Interviewer: The target is a bacterial HotDog ACOT-type domain-containing protein.

Target sequence: MPEPLSPKPPRLSEVHTTELVLPNDTNPLGNMLGGRVLYLIDIAGSMAAIRHAERVCVTASIERVDFLRPVRVGQALILHARPTWAGRTSVAVDVDVFSEDLATGSRSHTCSASLTFVALGPDGRPAPVPPVVPETDDERRRYEAAERRAQERRAAKGEA

Starting minibinder: SALLDASKAQFDEIISEIQNSLAPHIILHGTFEEDEEKLSVSIEVWAEDEEDEDLYPSIFFDENGNLVVQLSDGTVFEFEGGNELFDFPALD

A model of the two together, with the target as the first chain:
């Protein structure tokens, strides 16, 4: 049996990315397409999951994405991803998305996302991941919420 | 609204189309909901079969707007038009 994996706090695996919103990312009215936001969320989230698991990860669930405000062409899109909870082979990640008007520095929280990733071993099968150890009150709240969602998914799958 | 109803109908159709393309033991579940403050989306995929209990399919949007389902053995299903699901012009 391999040794138990040491827990890791979310801060060791945080990801921050910044993208300029270009016309190709938007509808004709200049609003960023939600699918493009989701693509960037998945990229940022997967990087946080990979940092935590230290393994290749795949997206198993886009558990909840709340689109709060539109993002406009010419704004910067800022994504902050971090792990929140881990099961045996899965890593839950929250991604918060902000838009920024670069001329003024004004920021708006435009999207919240929660995803679950599964870590894979060399054989393509799920592999163990370190537990998450929250260090702040916010991290504890996110941990507890992610744990509840995981429990709810198991119950729903068992009845399908 | 009529626009939300059309978007939800399109989302449901795409989810059903993907499910019909997947092997029977691969389950896809999705929700699309709106209230006055936000649009909320969930998409989840998993394998039910005991032989595949350690295999996890994944689902994501690629840079070209395709909704992708990828199995751990390298099999890939691609579904065009996913970007259009979430084109919402203006909220509060």
């Amino acid at each position: 049996m391999p040794e138990p994996l040491s827990p890791k706090p979310p801060r060791l695996s945080e990801v921050h990315t910044t993208e300029l919103v270009l016309p190709n990312d938007t509808n004709p009215l200049g609003n960023m397409l939600g699918g493009r936001v989701l693509y960037l969320i998945d990229i940022a989230g997967s990087m946080a999951a990979i940092r935590h698991a230290e393994r290749v990860c795949v997206t198993a669930s886009i558990e909840r994405v709340d689109f709060l405000r539109p993002v406009r062409v010419g704004q910067a899109l800022i994504l902050h991803a971090r792990p929140t909870w881990a099961g045996r082979t899965s890593v839950a990640v929250d991604v918060d998305v902000f838009s920024e008007d670069l001329a003024t520095g004004s920021r708006s929280h435009t999207c919240s996302a929660s995803l679950t990733f599964v870590a894979l071993g060399p054989d393509g099968r799920p592999a163990p991941v370190p537990p998450v150890v929250p260090e702040t009150d916010d991290e504890r709240r996110r941990y507890e919420a992610a744990e509840r969602r995981a429990q709810e998914r198991r119950a729903a799958k068992g009845e399908a | 609204s009529a626009l939300l109803d059309a978007s939800k109908a399109q989302f449901d159709e795409i989810i059903s189309e993907i499910q019909n393309s997947l092997a029977p033991h691969i389950i896809l579940h999705g929700t699309f909901e709106e209230d006055e403050e936000k649009l909320s989306v969930s998409i989840e995929v998993w394998a039910e079969d005991e032989e595949d209990e350690d295999l996890y399919p994944s689902i994501f949007f690629d840079e070209n707007g395709n909704l992708v389902v990828q199995l751990s053995d390298g099999t890939v299903f691609e579904f065009e038009g996913g970007n259009e699901l979430f084109d919402f012009p203006a909220l509060d």

Nothing here is measured in a lab; every structure and outcome is a computed prediction.

What does the binder swap Y56P do?

Designer: It is predicted to be beneficial and is carried forward. In this binder loop, tyrosine lies against the target's Val118 and Pro126, while proline keeps only Val118. Nearby contacts also shift, with binder Glu44 gaining a hydrogen bond to target Ser61. Proline restricts the backbone, so the benefit may come from loop shape.

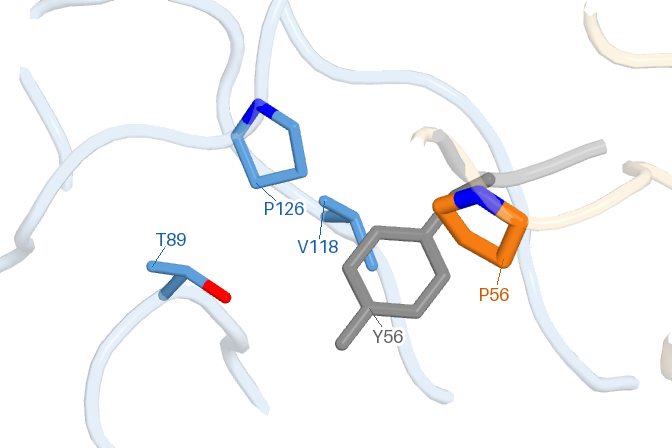
Y56P near target Val118 and Pro126, with the old side chain gray, the new one orange and target residues blue. These views use one predicted model apiece and draw its polar contacts as dashes; the text follows the consensus of the predictions, so the two can differ.

Interviewer: What about F61E, in the binder's third strand?

Designer: That is predicted to be strongly deleterious, so phenylalanine stays. Its ring rests against the target's Leu38, Tyr39 and Ile62, whereas glutamate only grazes that area. A charged group is probably a poor match for this largely nonpolar patch.

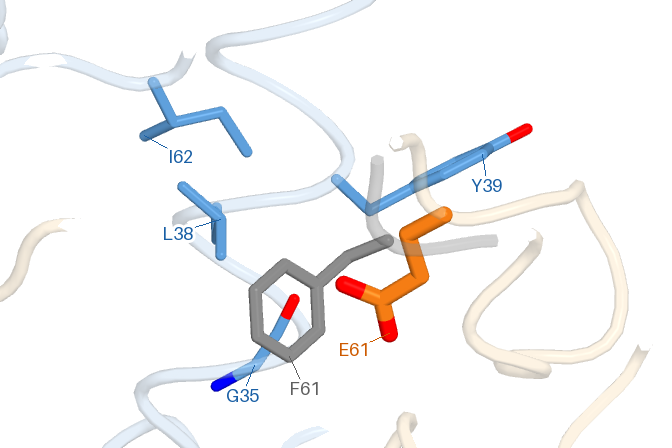
F61E beside target Gly35, Leu38, Tyr39 and Ile62.

Interviewer: And L91F, near the binder's C-terminus?

Designer: The prediction is neutral, and the swap is dropped. Leucine only brushes target Phe67 in the best design so far, while phenylalanine settles against target Pro70. The larger side chain finds a contact but brings no evident advantage.

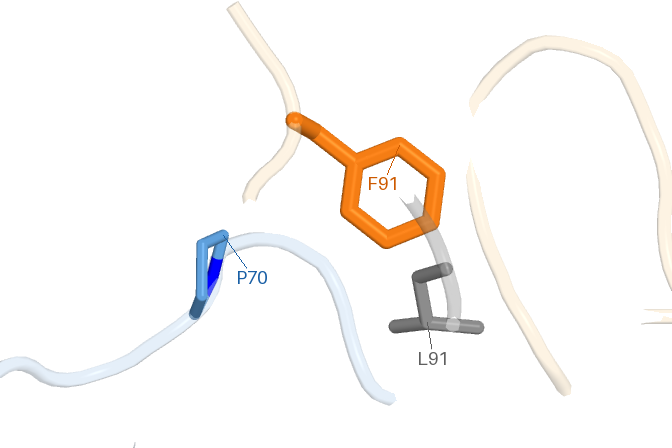
L91F near target Pro70, with the old binder superimposed on the new pose.

Interviewer: How does D62I fare in the third strand?

Designer: It is predicted to be strongly deleterious and is discarded. Binder Asp62 makes only marginal contact with target Tyr39, yet the isoleucine variant cannot be placed reliably on the target. So faint a contact does not explain so large a loss.

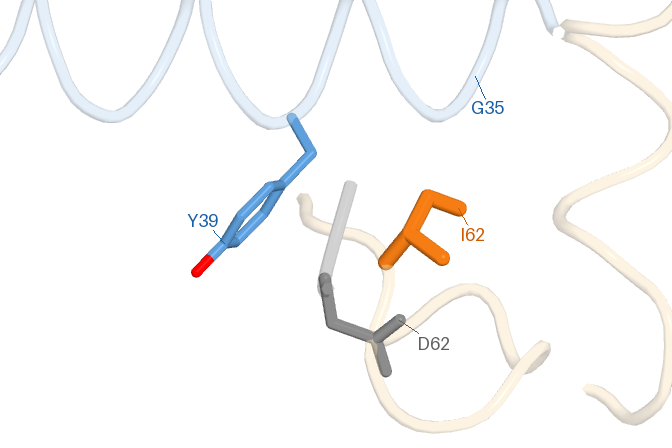
D62I near target Gly35 and Tyr39, with the variant superimposed on the earlier design's pose.

Interviewer: What happens with W46Y, in the second strand?

Designer: This variant is predicted to be neutral, so tryptophan remains. Either aromatic ring lies against target Lys157, which suggests that the smaller one can do the same job. Binder Glu44 loses its hydrogen bond to target Ser61 without apparent cost.

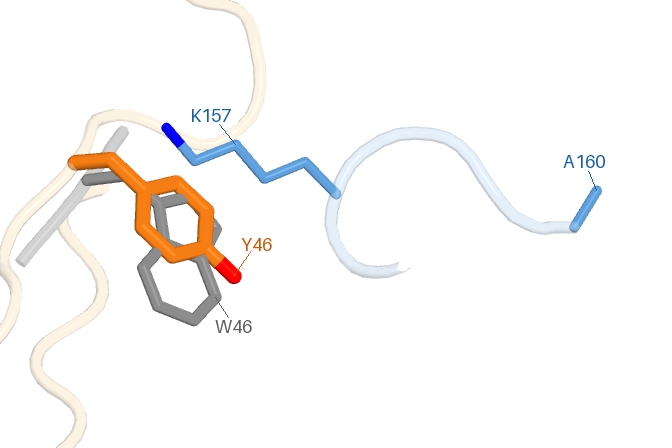
W46Y beside target Lys157 and Ala160.

Interviewer: And L39I, in that same strand?

Designer: It is predicted to be beneficial and joins Y56P in the best design so far. The backbone hydrogen bond to target Phe67 persists, although packing against that residue drops away in this model. Isoleucine branches close to the backbone and favors strands, so it may steady the pairing with the target.

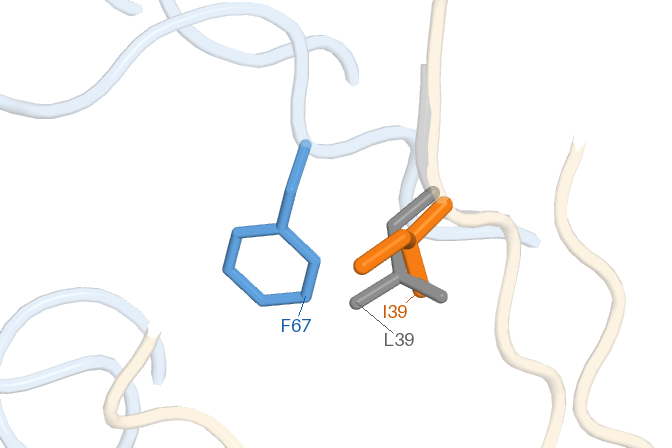
L39I beside target Phe67.

Interviewer: What does P89D do in the binder's tail?

Designer: Its predicted effect is neutral, and it is left out. Proline has no consistent target partner, while aspartate forms hydrogen bonds to the target's Asn27 and Asn31. Those bonds may merely replace ones to water, and binder Asp87 also stops packing against Asn27.

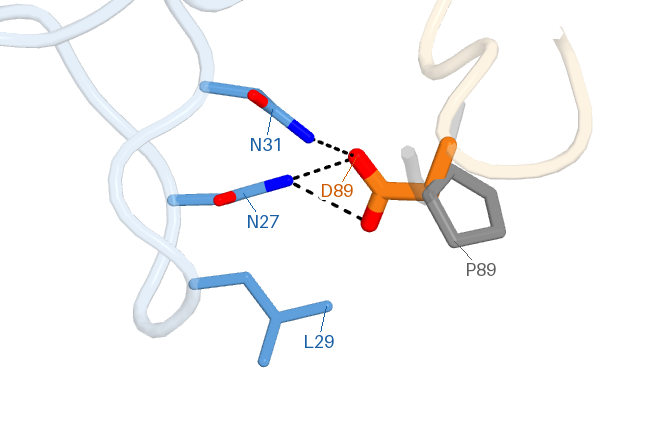
P89D near target Asn27, Leu29 and Asn31.

Interviewer: What about P56Y, which restores the starting residue?

Designer: The reversal is predicted to be deleterious, so proline stays. Tyrosine gives up the contact with target Val118 and only skims target Arg125. Binder Ser58 also loses its hydrogen bond to the backbone of target Thr59. This fits the idea that proline helps position the loop and the following strand.

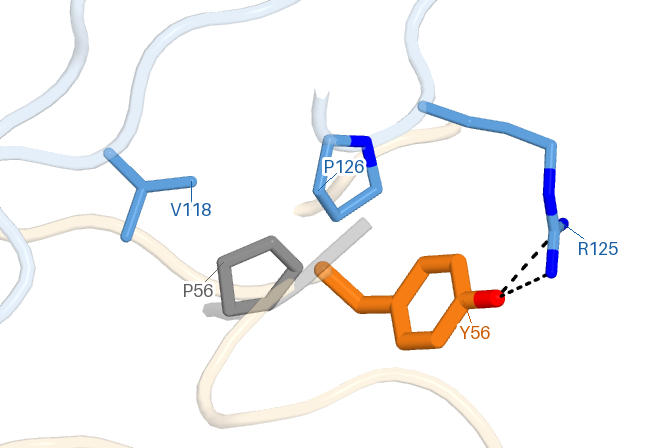
P56Y near target Val118, Arg125 and Pro126.

Interviewer: And A6S, in the binder's first helix?

Designer: That is predicted to be neutral and is not kept. Neither alanine nor serine has a lasting contact with the target, so the added hydroxyl probably has little bearing on the interface.

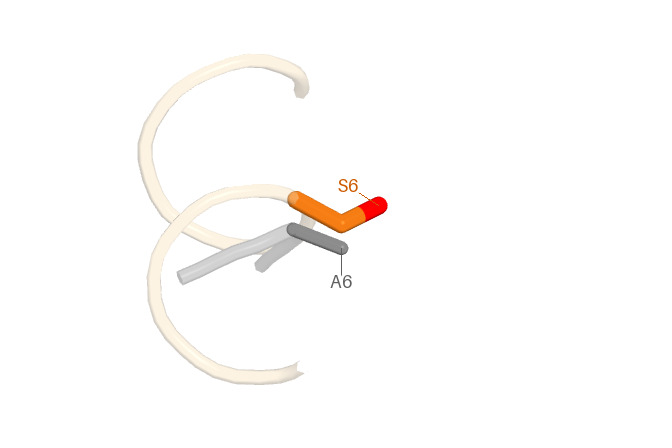
A6S, with no target residue close enough to draw.

Interviewer: How does F61V compare with the best design so far?

Designer: It comes out neutral in the prediction, leaving phenylalanine in place. Here the ring contacts the target's Leu38 and Ile62, while valine contacts Gly35 and Leu38. Taken with the glutamate variant, this suggests that nonpolar character matters more than size or aromaticity.

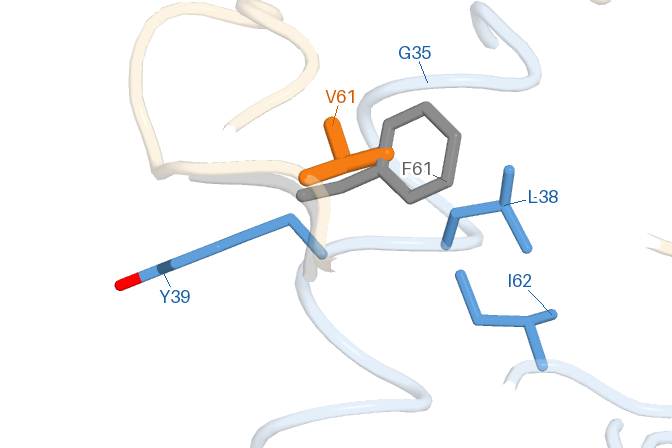
F61V beside target Gly35, Leu38, Tyr39 and Ile62.

Interviewer: What about I43L, in the second strand?

Designer: This swap is predicted to be beneficial and is carried forward. Leucine keeps the backbone hydrogen bond to target Ile62 and adds packing against it. Binder Glu44 also gains a salt bridge to target Lys157, and binder Phe88 reaches the target's Arg69 and Pro70. Branching farther from the backbone may let the side chain fit better and seat the binder more closely.

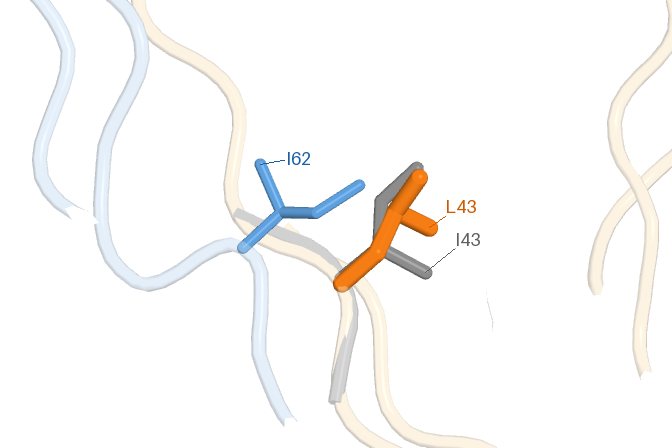
I43L beside target Ile62.

Interviewer: What does F88V do in the tail?

Designer: It is predicted to be deleterious and is set aside. Phenylalanine spans the target's Phe67, Arg69 and Pro70, but valine reaches only Phe67. Binder Leu91 loses its contact with Pro70 too. This surface seems to need a broad side chain to hold the tail against it.

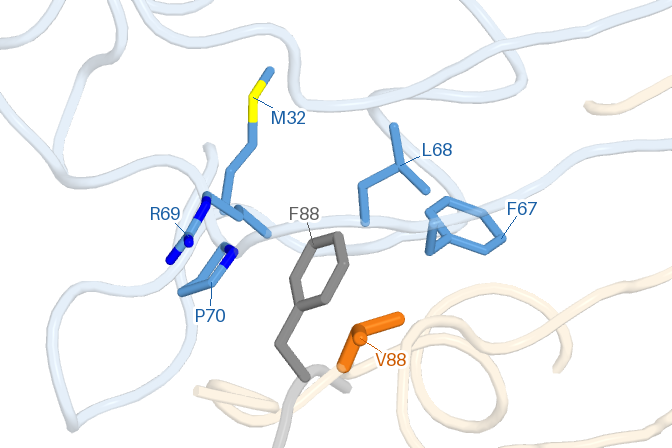
F88V near target Met32, Phe67, Arg69 and Pro70.

Interviewer: And the loop swap S72A?

Designer: The predicted effect is neutral, so serine remains. Neither residue engages the target consistently. Contacts change elsewhere, including loss of the salt bridge from binder Glu44 to target Lys157, which suggests that this bridge is not decisive.

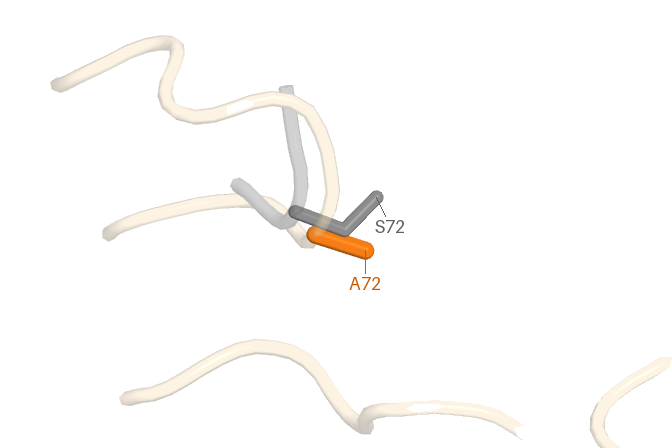
S72A, with no target residue near enough to show.

Interviewer: How does L55P fare, next to the binder's Pro56?

Designer: It is predicted to be neutral and is not adopted. Leucine leans on target Leu120, while proline only grazes the target's Gly124, Arg125 and Pro126. Binder Ser58 picks up packing against target Val58, which may offset the loss.

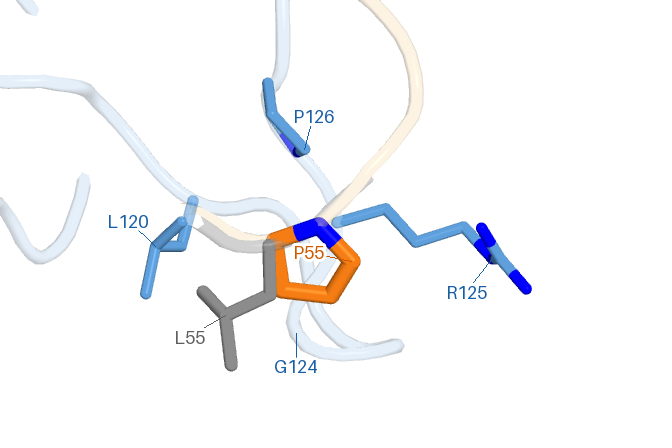
L55P near target Leu120, Gly124, Arg125 and Pro126.

Interviewer: What happens with D62V, in the third strand?

Designer: The prediction is strongly deleterious, so aspartate stays. Both residues scarcely reach target Tyr39. Farther off, binder Ser58 loses its hydrogen bond to target Thr59, and binder Leu91 leaves target Pro70. Since isoleucine also fares badly, aspartate may support the binder's local shape, though the contacts do not establish that.

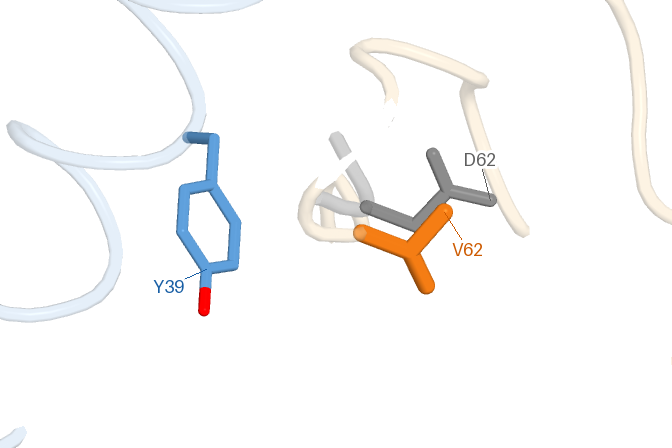
D62V beside target Tyr39.

Interviewer: And E53Q, in the loop before that strand?

Designer: It is predicted to be deleterious and is dropped. Glutamate lightly touches the target's Arg125 and Pro126. The glutamine variant gains a backbone hydrogen bond to Arg125, but binder Phe88 loses its packing against target Arg69 and Pro70. That loss, or weaker modelled attraction to the positive Arg125, may outweigh the new bond.

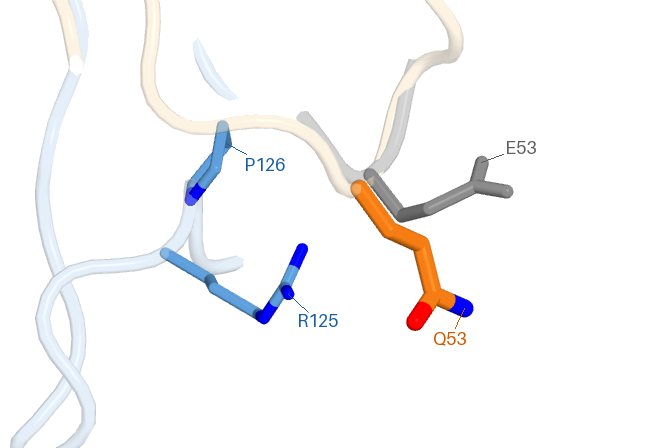
E53Q near target Arg125 and Pro126.

Interviewer: What about L55R, in the same loop?

Designer: That is predicted to be neutral, and leucine is retained. Arginine still rests against target Leu120, probably because its long carbon stem can stand in for leucine. Binder Asp87 loses a hydrogen bond to target Asn27, while binder Pro89 gains contact with target Phe67.

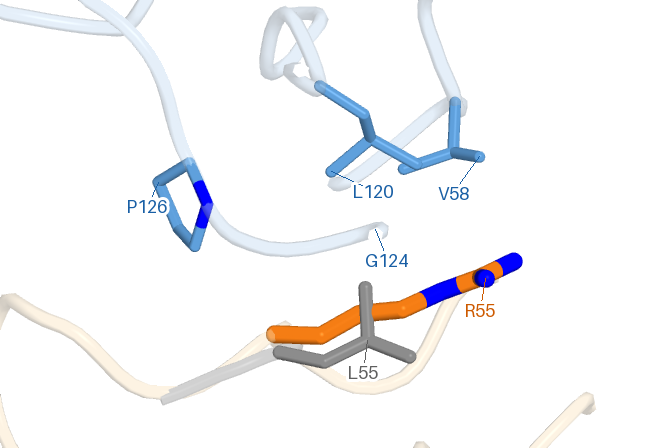
L55R near target Val58, Leu120, Gly124 and Pro126.

Interviewer: Which design is best overall?

Designer: The one carrying L39I/I43L/Y56P. Together these swaps are predicted to be strongly beneficial relative to the start, and the interface is modelled with confidence.

Final sequence: SALLDASKAQFDEIISEIQNSLAPHIILHGTFEEDEEKISVSLEVWAEDEEDEDLPPSIFFDENGNLVVQLSDGTVFEFEGGNELFDFPALD

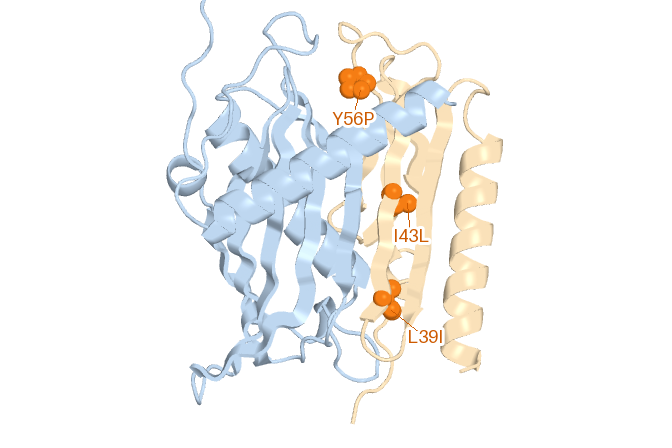
The final complex, with the target pale blue, the binder pale orange and the side chains of L39I/I43L/Y56P as orange spheres.

Interviewer: What does this target want from a binder?

Designer: The predictions favor backbone pairing supported by well-fitted nonpolar side chains. Binder Ile39, Val41, Leu43 and Ile59 pair with target Phe67, Val65, Ile62 and Thr59, respectively. Shape matters along this edge, with isoleucine preferred at binder position 39 and leucine at 43. Binder Lys38 and Glu44 add salt bridges to target Asp66 and Lys157, though no swap tests them directly.

Elsewhere on the binder, the predictions favor proline at 56, a nonpolar residue at 61 against target Leu38, and a large ring at 88 across target Phe67, Arg69 and Pro70. Positions 46, 55, 89 and 91 tolerate the swaps tried. The predictions argue against glutamate at 61, shrinking Phe88, neutralizing Glu53 or replacing Asp62 with a branched nonpolar residue, even though those last two positions hardly touch the target.